The target is 6-carboxy-5,6,7,8-tetrahydropterin synthase from Bacteroidota, possibly a single domain of it: MKATISKKGYFSAAHKLYNPQWDYHKNIEMFGKCAYLNYHGHNYEYIVSLTGKINPETGFVFSLQKLKNLLHEEIEELFDHKNINLDIKDFSIINPTAENIVIFLWNRIKKKISSNLHLKIILYETKNNFVEYDGS

The starting design is a 66-residue minibinder: MDVEAELDLETAELVLRSDGEEFRFRFERDPDGRDLETAREFLRANRDVFDGLEAVLDEDDIPVID

The site has two parts. One is the target's strand from K2 to K8, which pairs with the binder's third strand through backbone hydrogen bonds. The other is a neighbouring patch formed by target loop residues I54, T58, G59 and F60 and helical residues L64, Q65 and K68, much of which faces the binder's helix. All structures and binding outcomes here come from computation, and none has been measured.

The first mutant swaps F to L at position 27, on the binder's third strand, where the ring rests against target M1. A quick computational pass suggests this hurts binding badly. No reliable pose emerges. One lost contact at the edge of the site hardly explains that, so the ring may also support the binder's own fold.

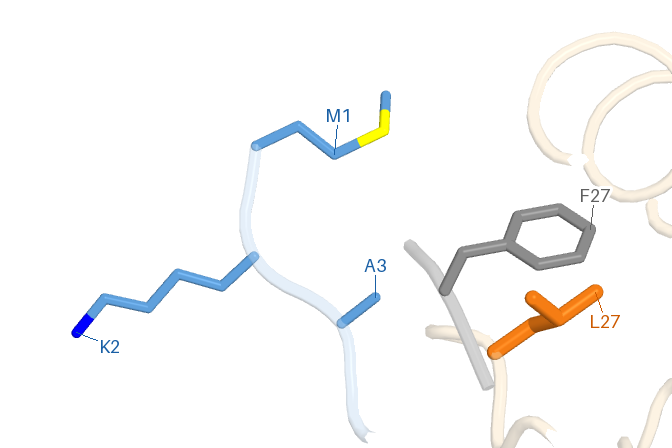
F to L at position 27 beside target M1, K2 and A3, with the old side chain gray, the new one orange and target residues blue. Each close-up shows one of several predicted models, with close polar atoms joined by dashes; the text follows the consensus of the predictions, so the two can differ.

The next mutant combines F to I at position 23 with D to I at position 48. F23, on the pairing strand, lies against target K7, L64 and K68, while D48, on the helix, only grazes target Q65. Think of the pair as a large downgrade to predicted binding. The binder finds no convincing placement. Isoleucine may cover less of the site than the ring does, though the two swaps cannot be separated.

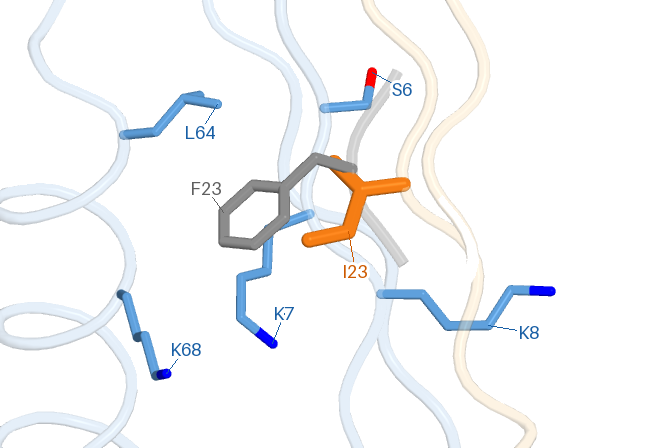
F to I at position 23, overlaid on the earlier pose, with target K7, L64 and K68.

On the helix, A to G at position 45 removes a methyl group that sits against target F60. The swap seems to enhance predicted affinity, and this mutant becomes the current lead. G45 only brushes target T58 and F60, but binder F42 now reaches F60, while binder F27 leaves target M1. Losing the methyl probably lets the helix settle so that a larger side chain meets the target's ring.

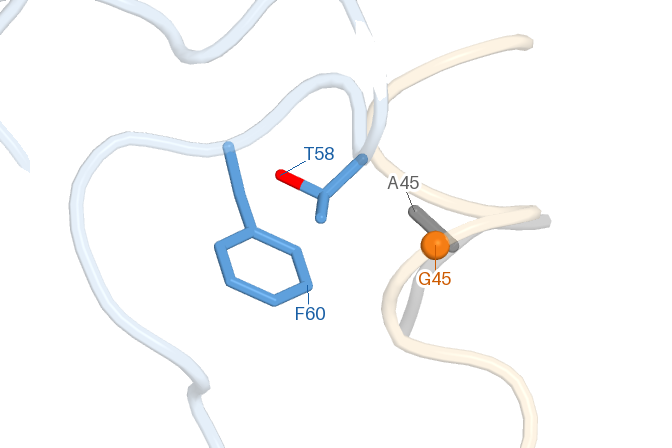
A to G at position 45, with target T58 and F60.

F to D at position 23 comes with T to M at position 38. The first replaces the ring lying on target K7, L64 and K68, and the second a helix residue that skims target M1. On a quick pass, the modelled binding suffers heavily. No dependable pose results. Aspartate might seem a match for two lysines, but the ring probably uses their hydrocarbon stems, and a charge would sit poorly against L64. M38 may contribute too.

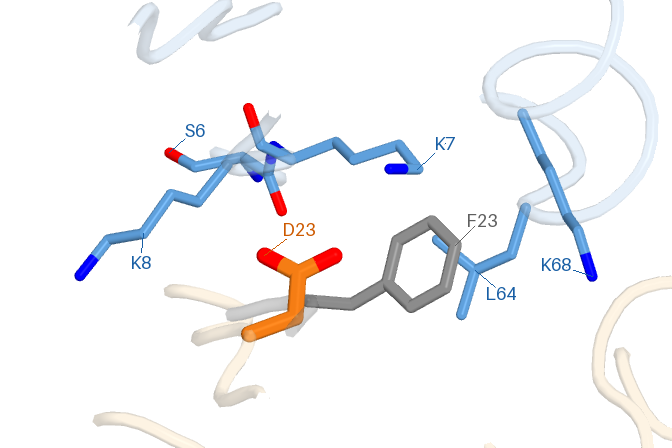
F to D at position 23, overlaid on the earlier pose, with target K7, L64 and K68.

F to Y at position 50 adds a hydroxyl to a binder loop residue that has no consistent target contact. Think of it as a major downgrade to computed binding against the current lead. Y50 just reaches target K68, while binder E21 stops packing against K68 and binder F25 loses target I54. In this setting, the tyrosine appears to disturb existing contacts and add little of its own.

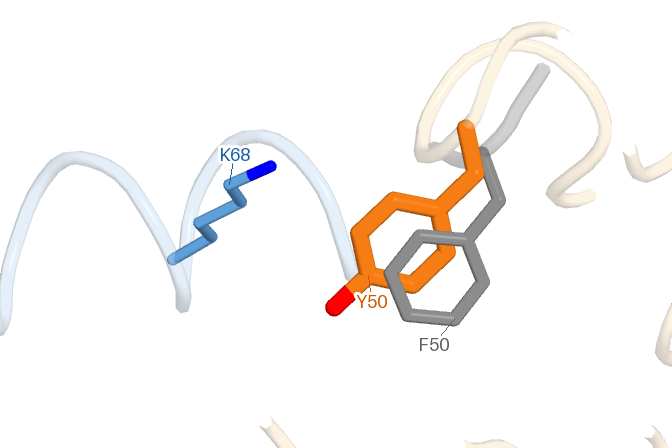
F to Y at position 50, with target K68.

Another mutant carries E to Q at position 21 and N to G at position 46. E21, on the strand, forms salt bridges with target K7 and K68. N46, on the helix, lies against target F60 and L64 and hydrogen-bonds to the L64 backbone. Together the swaps seem to diminish predicted affinity sharply. The model cannot place the binder with confidence. Glutamine has no charge and glycine no side chain, so either could be removing an anchor.

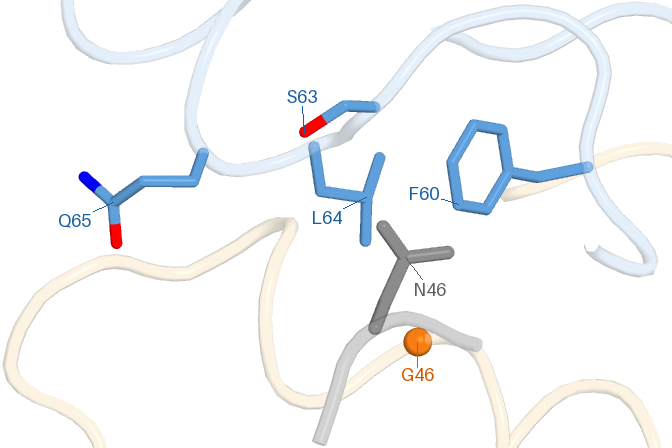
N to G at position 46, overlaid on the earlier pose, with target F60, L64 and Q65.

L to A at position 16 is paired with F to W at position 23. L16, on the second strand, lightly touches target L64, which F23 contacts along with target K7 and K68. A quick pass predicts that binding is badly hurt. There is no trustworthy pose. Tryptophan may be too bulky here, or alanine may leave a hole in the binder's core.

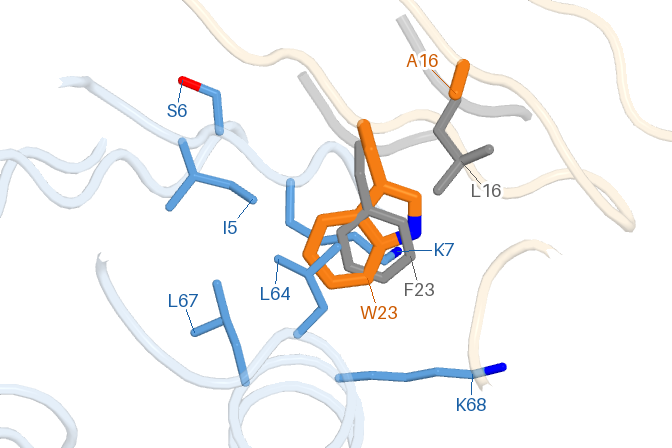
F to W at position 23 and L to A at position 16, with target I5, K7, L64 and K68.

Two helix swaps follow, E to R at position 41 and V to G at position 49. E41 grazes target T58 and G59, and V49 sits against target L64. Think of the pair as an upgrade to predicted binding, which makes this mutant the current lead. R41 keeps the same faint contacts and G49 only brushes target Q65. Binder F50 now lies on target L64 and Q65, although binder F25 loses target I5. Removing the valine plausibly makes room for the ring, but neither swap is tested alone.

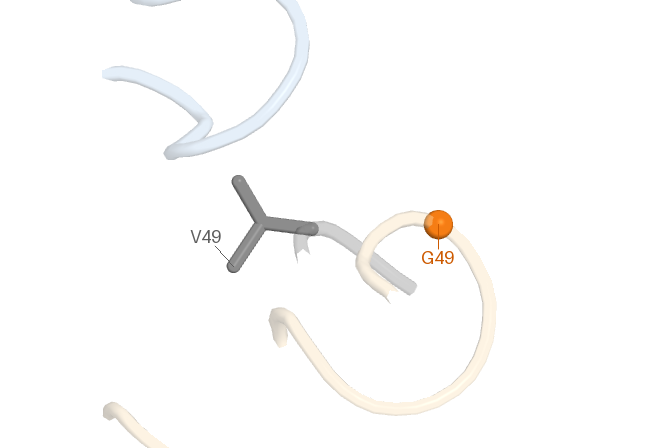
V to G at position 49, with the old binder overlaid on the new pose and no target residue near enough to draw.

The next mutant joins E to W at position 22 with F to Y at position 50. E22 meets target K8 through packing, a salt bridge and a backbone hydrogen bond, and F50 now rests on target L64 and Q65. The combination seems to enhance modelled affinity and takes over as the current lead. W22 gives up the salt bridge, keeps the backbone bond and spreads over target S6, K7 and K8. Y50 retains both contacts. Binder E28 gains packing and a hydrogen bond at target K2, while binder F23 loses target K68.

The broad indole may serve better than an exposed salt bridge, though the credit cannot be divided. Tyrosine at position 50 fared poorly before, so its effect probably depends on its neighbours, perhaps on the space opened at position 49.

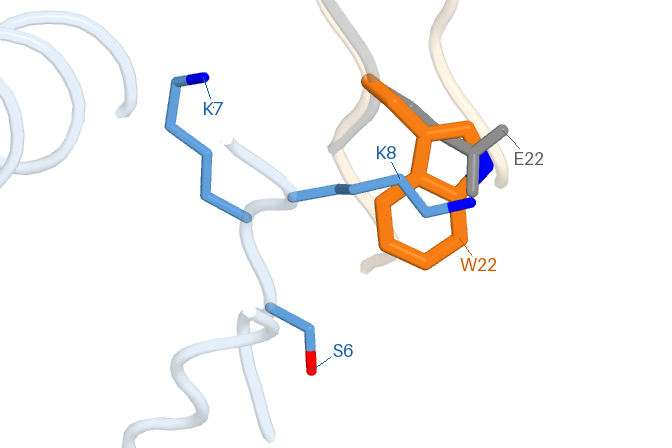
E to W at position 22, with target S6, K7 and K8.

E to I at position 21 replaces the glutamate that bridges target K7 and K68. On a quick pass, it seems to hurt predicted binding. I21 makes no lasting target contact, and binder L16 comes off target L64. Binder R41 gains a hydrogen bond to the backbone of target P56, and binder Y50 reaches K68, but these apparently do not make up for the lost charge pairing.

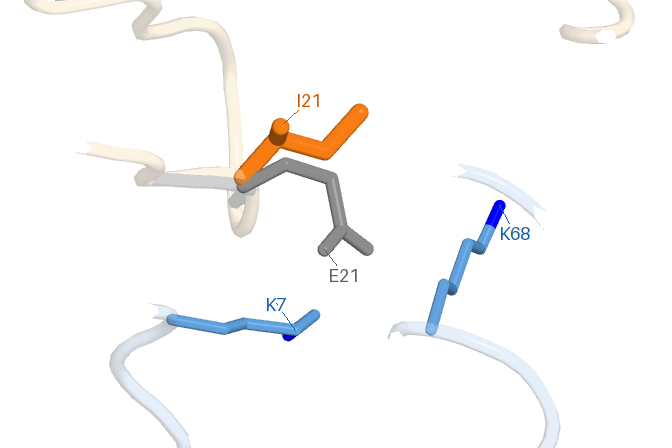
E to I at position 21, with target K7 and K68.

R to L at position 26 arrives with F to I at position 42. R26 pairs with target T4 through its backbone, and F42 reaches from the helix to target I5, F60 and L64. Think of this as a steep downgrade in computed binding. No credible pose is found. Leucine can still make a backbone bond, so the likelier cause, though not an isolated one, is that isoleucine cannot span those three hydrophobic residues.

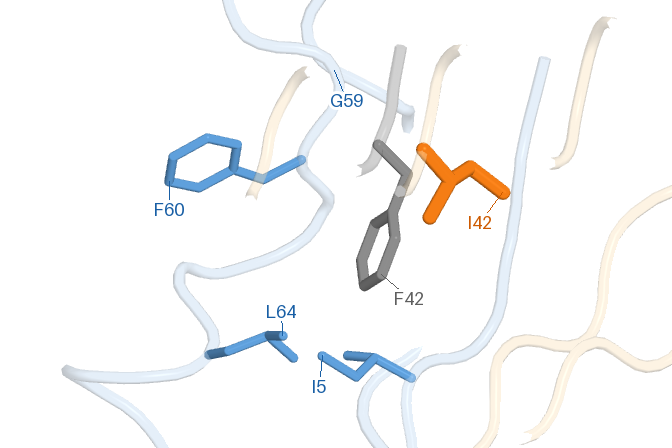
F to I at position 42, with target I5, F60 and L64.

R to W at position 26 is combined with Y to F at position 50, changing the backbone partner of target T4 and the ring on target L64 and Q65. The pair seems to diminish predicted affinity. Both new residues keep those contacts, but binder L16 loses target L64, and binder E28 loses its packing and a hydrogen bond at target K2. The binder may shift a little, and the contacts do not show which swap is responsible.

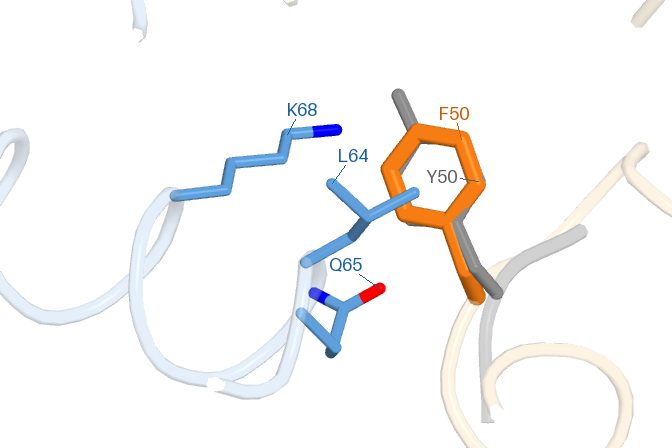
Y to F at position 50, with target L64, Q65 and K68.

F to M at position 25 changes a strand residue that lies on target A3 and I54. A quick pass predicts a large loss of binding. M25 keeps A3 but trades I54 for target I5. Binder R24 gains a hydrogen bond to target S6, while the L16 and E28 contacts weaken as in the previous mutant. A rigid ring probably ties the target's strand to its I54 loop better than a flexible chain can.

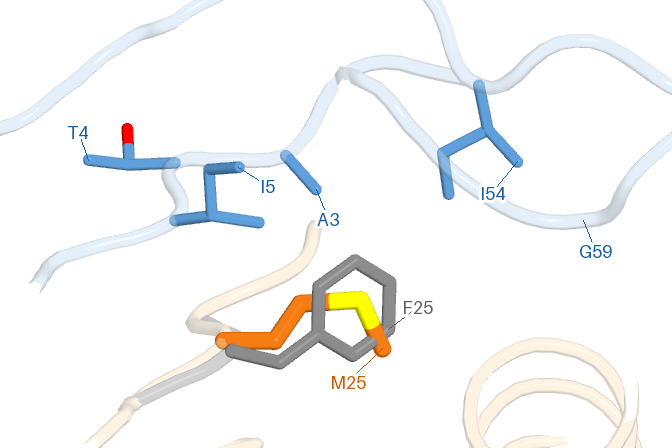
F to M at position 25, with target A3, I5 and I54.

E to M at position 21 goes with Y to D at position 50. The old residues supply the salt bridges to target K7 and K68 and the ring over target L64 and Q65. Think of the two as a severe downgrade to expected binding. The binder has no well-defined pose. One swap removes a charge beside lysines and the other puts a charge beside a leucine, and both may be costly.

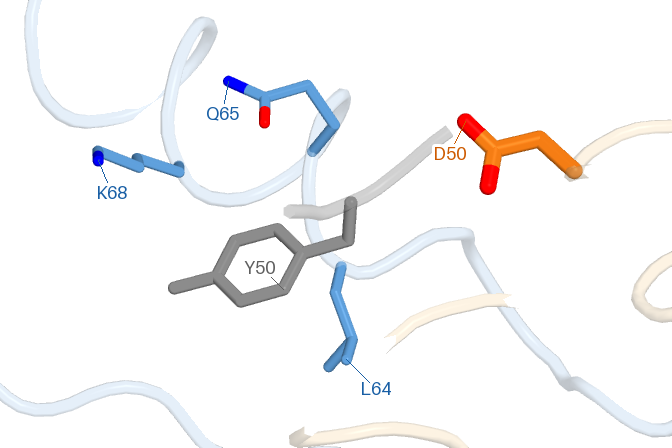
Y to D at position 50, overlaid on the earlier pose, with target L64, Q65 and K68.

W to E at position 22 is tried with G to R at position 45. W22 covers target S6, K7 and K8, and G45 skims target T58 and F60. These swaps seem to diminish predicted affinity greatly. No firm pose is obtained. Earlier leads dock with glutamate at position 22, which casts suspicion on arginine crowding a spot where even alanine does worse than glycine.

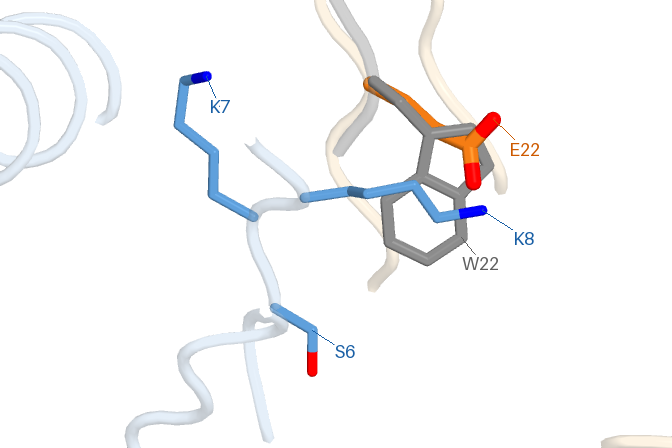
W to E at position 22, with target S6, K7 and K8.

R to I at position 41 and G to S at position 49 alter two helix residues with only faint contacts, the first to target T58 and G59 and the second to target Q65. On a quick pass, computed binding falls a long way. The model settles on no reliable pose. Such light contacts do not explain the drop, though serine might intrude on the space that binder Y50 uses.

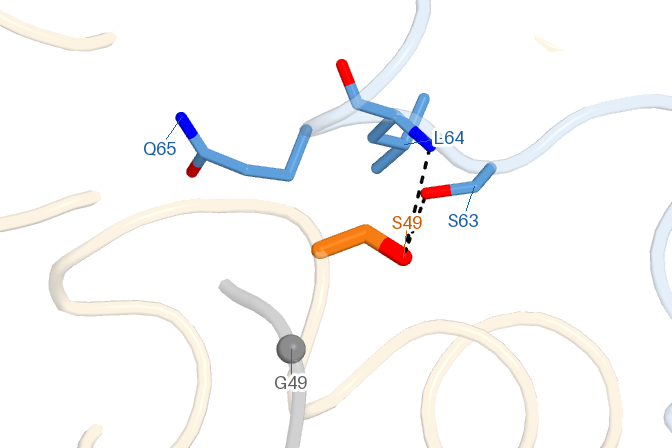
G to S at position 49, with target S63, L64 and Q65.

E to R at position 21 is paired with L to V at position 36. E21 bridges target K7 and K68, while L36, on the helix, has no regular target contact. Think of this mutant as a large downgrade to predicted binding. Its placement is uncertain. Arginine facing two lysines should be repelled, though valine could also unsettle the helix.

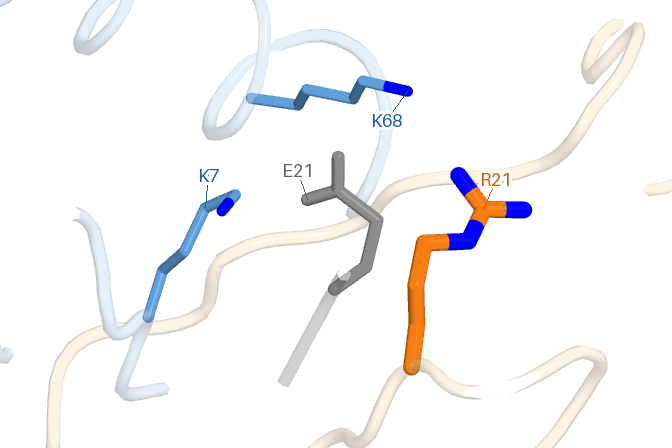
E to R at position 21, overlaid on the earlier pose, with target K7 and K68.

The best design overall carries E to W at position 22, E to R at position 41, A to G at position 45, V to G at position 49 and F to Y at position 50. It is predicted to bind far better than the starting design, with a confidently modelled interface.

Its sequence is: MDVEAELDLETAELVLRSDGEWFRFRFERDPDGRDLETARRFLRGNRDGYDGLEAVLDEDDIPVID

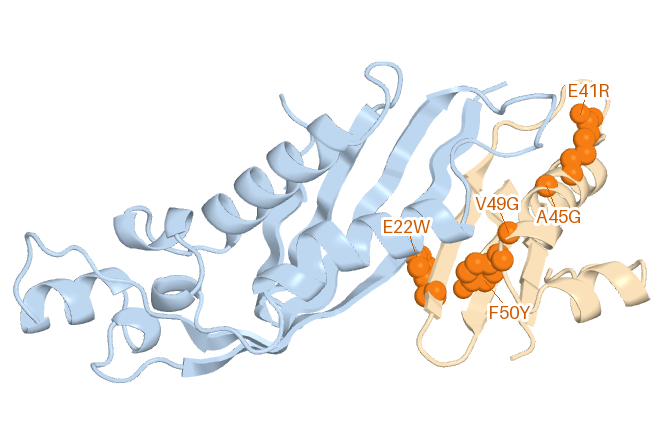
The whole final complex, with the target pale blue, the binder pale orange and the side chains that differ from the start as orange spheres.

Against this target, the predictions favor a binder whose backbone at positions 22, 24, 26 and 28 pairs with target K8, S6, T4 and K2. Along that strand they favor a negative charge at position 21 for target K7 and K68, and phenylalanine at positions 23 and 25 for the surface formed by target A3, I5, K7, I54 and L64. Tryptophan at position 22 lies across target S6 to K8, although its gain appears only together with tyrosine at position 50.

Facing target F60 and L64, the favored helix has phenylalanine at position 42 and asparagine at position 46, which also bonds to the L64 backbone. Glycine at positions 45 and 49 probably gives the nearby rings room, including Y50 on target L64 and Q65, and L16 adds a further contact with L64.

The predictions argue against removing or reversing the charge at position 21, replacing the phenylalanines at positions 23, 25, 27 or 42, dropping N46, or adding side chains at positions 45 and 49. The evidence is most direct for positions 21, 25, 27 and 45, which are each changed alone, while the rest comes from paired swaps.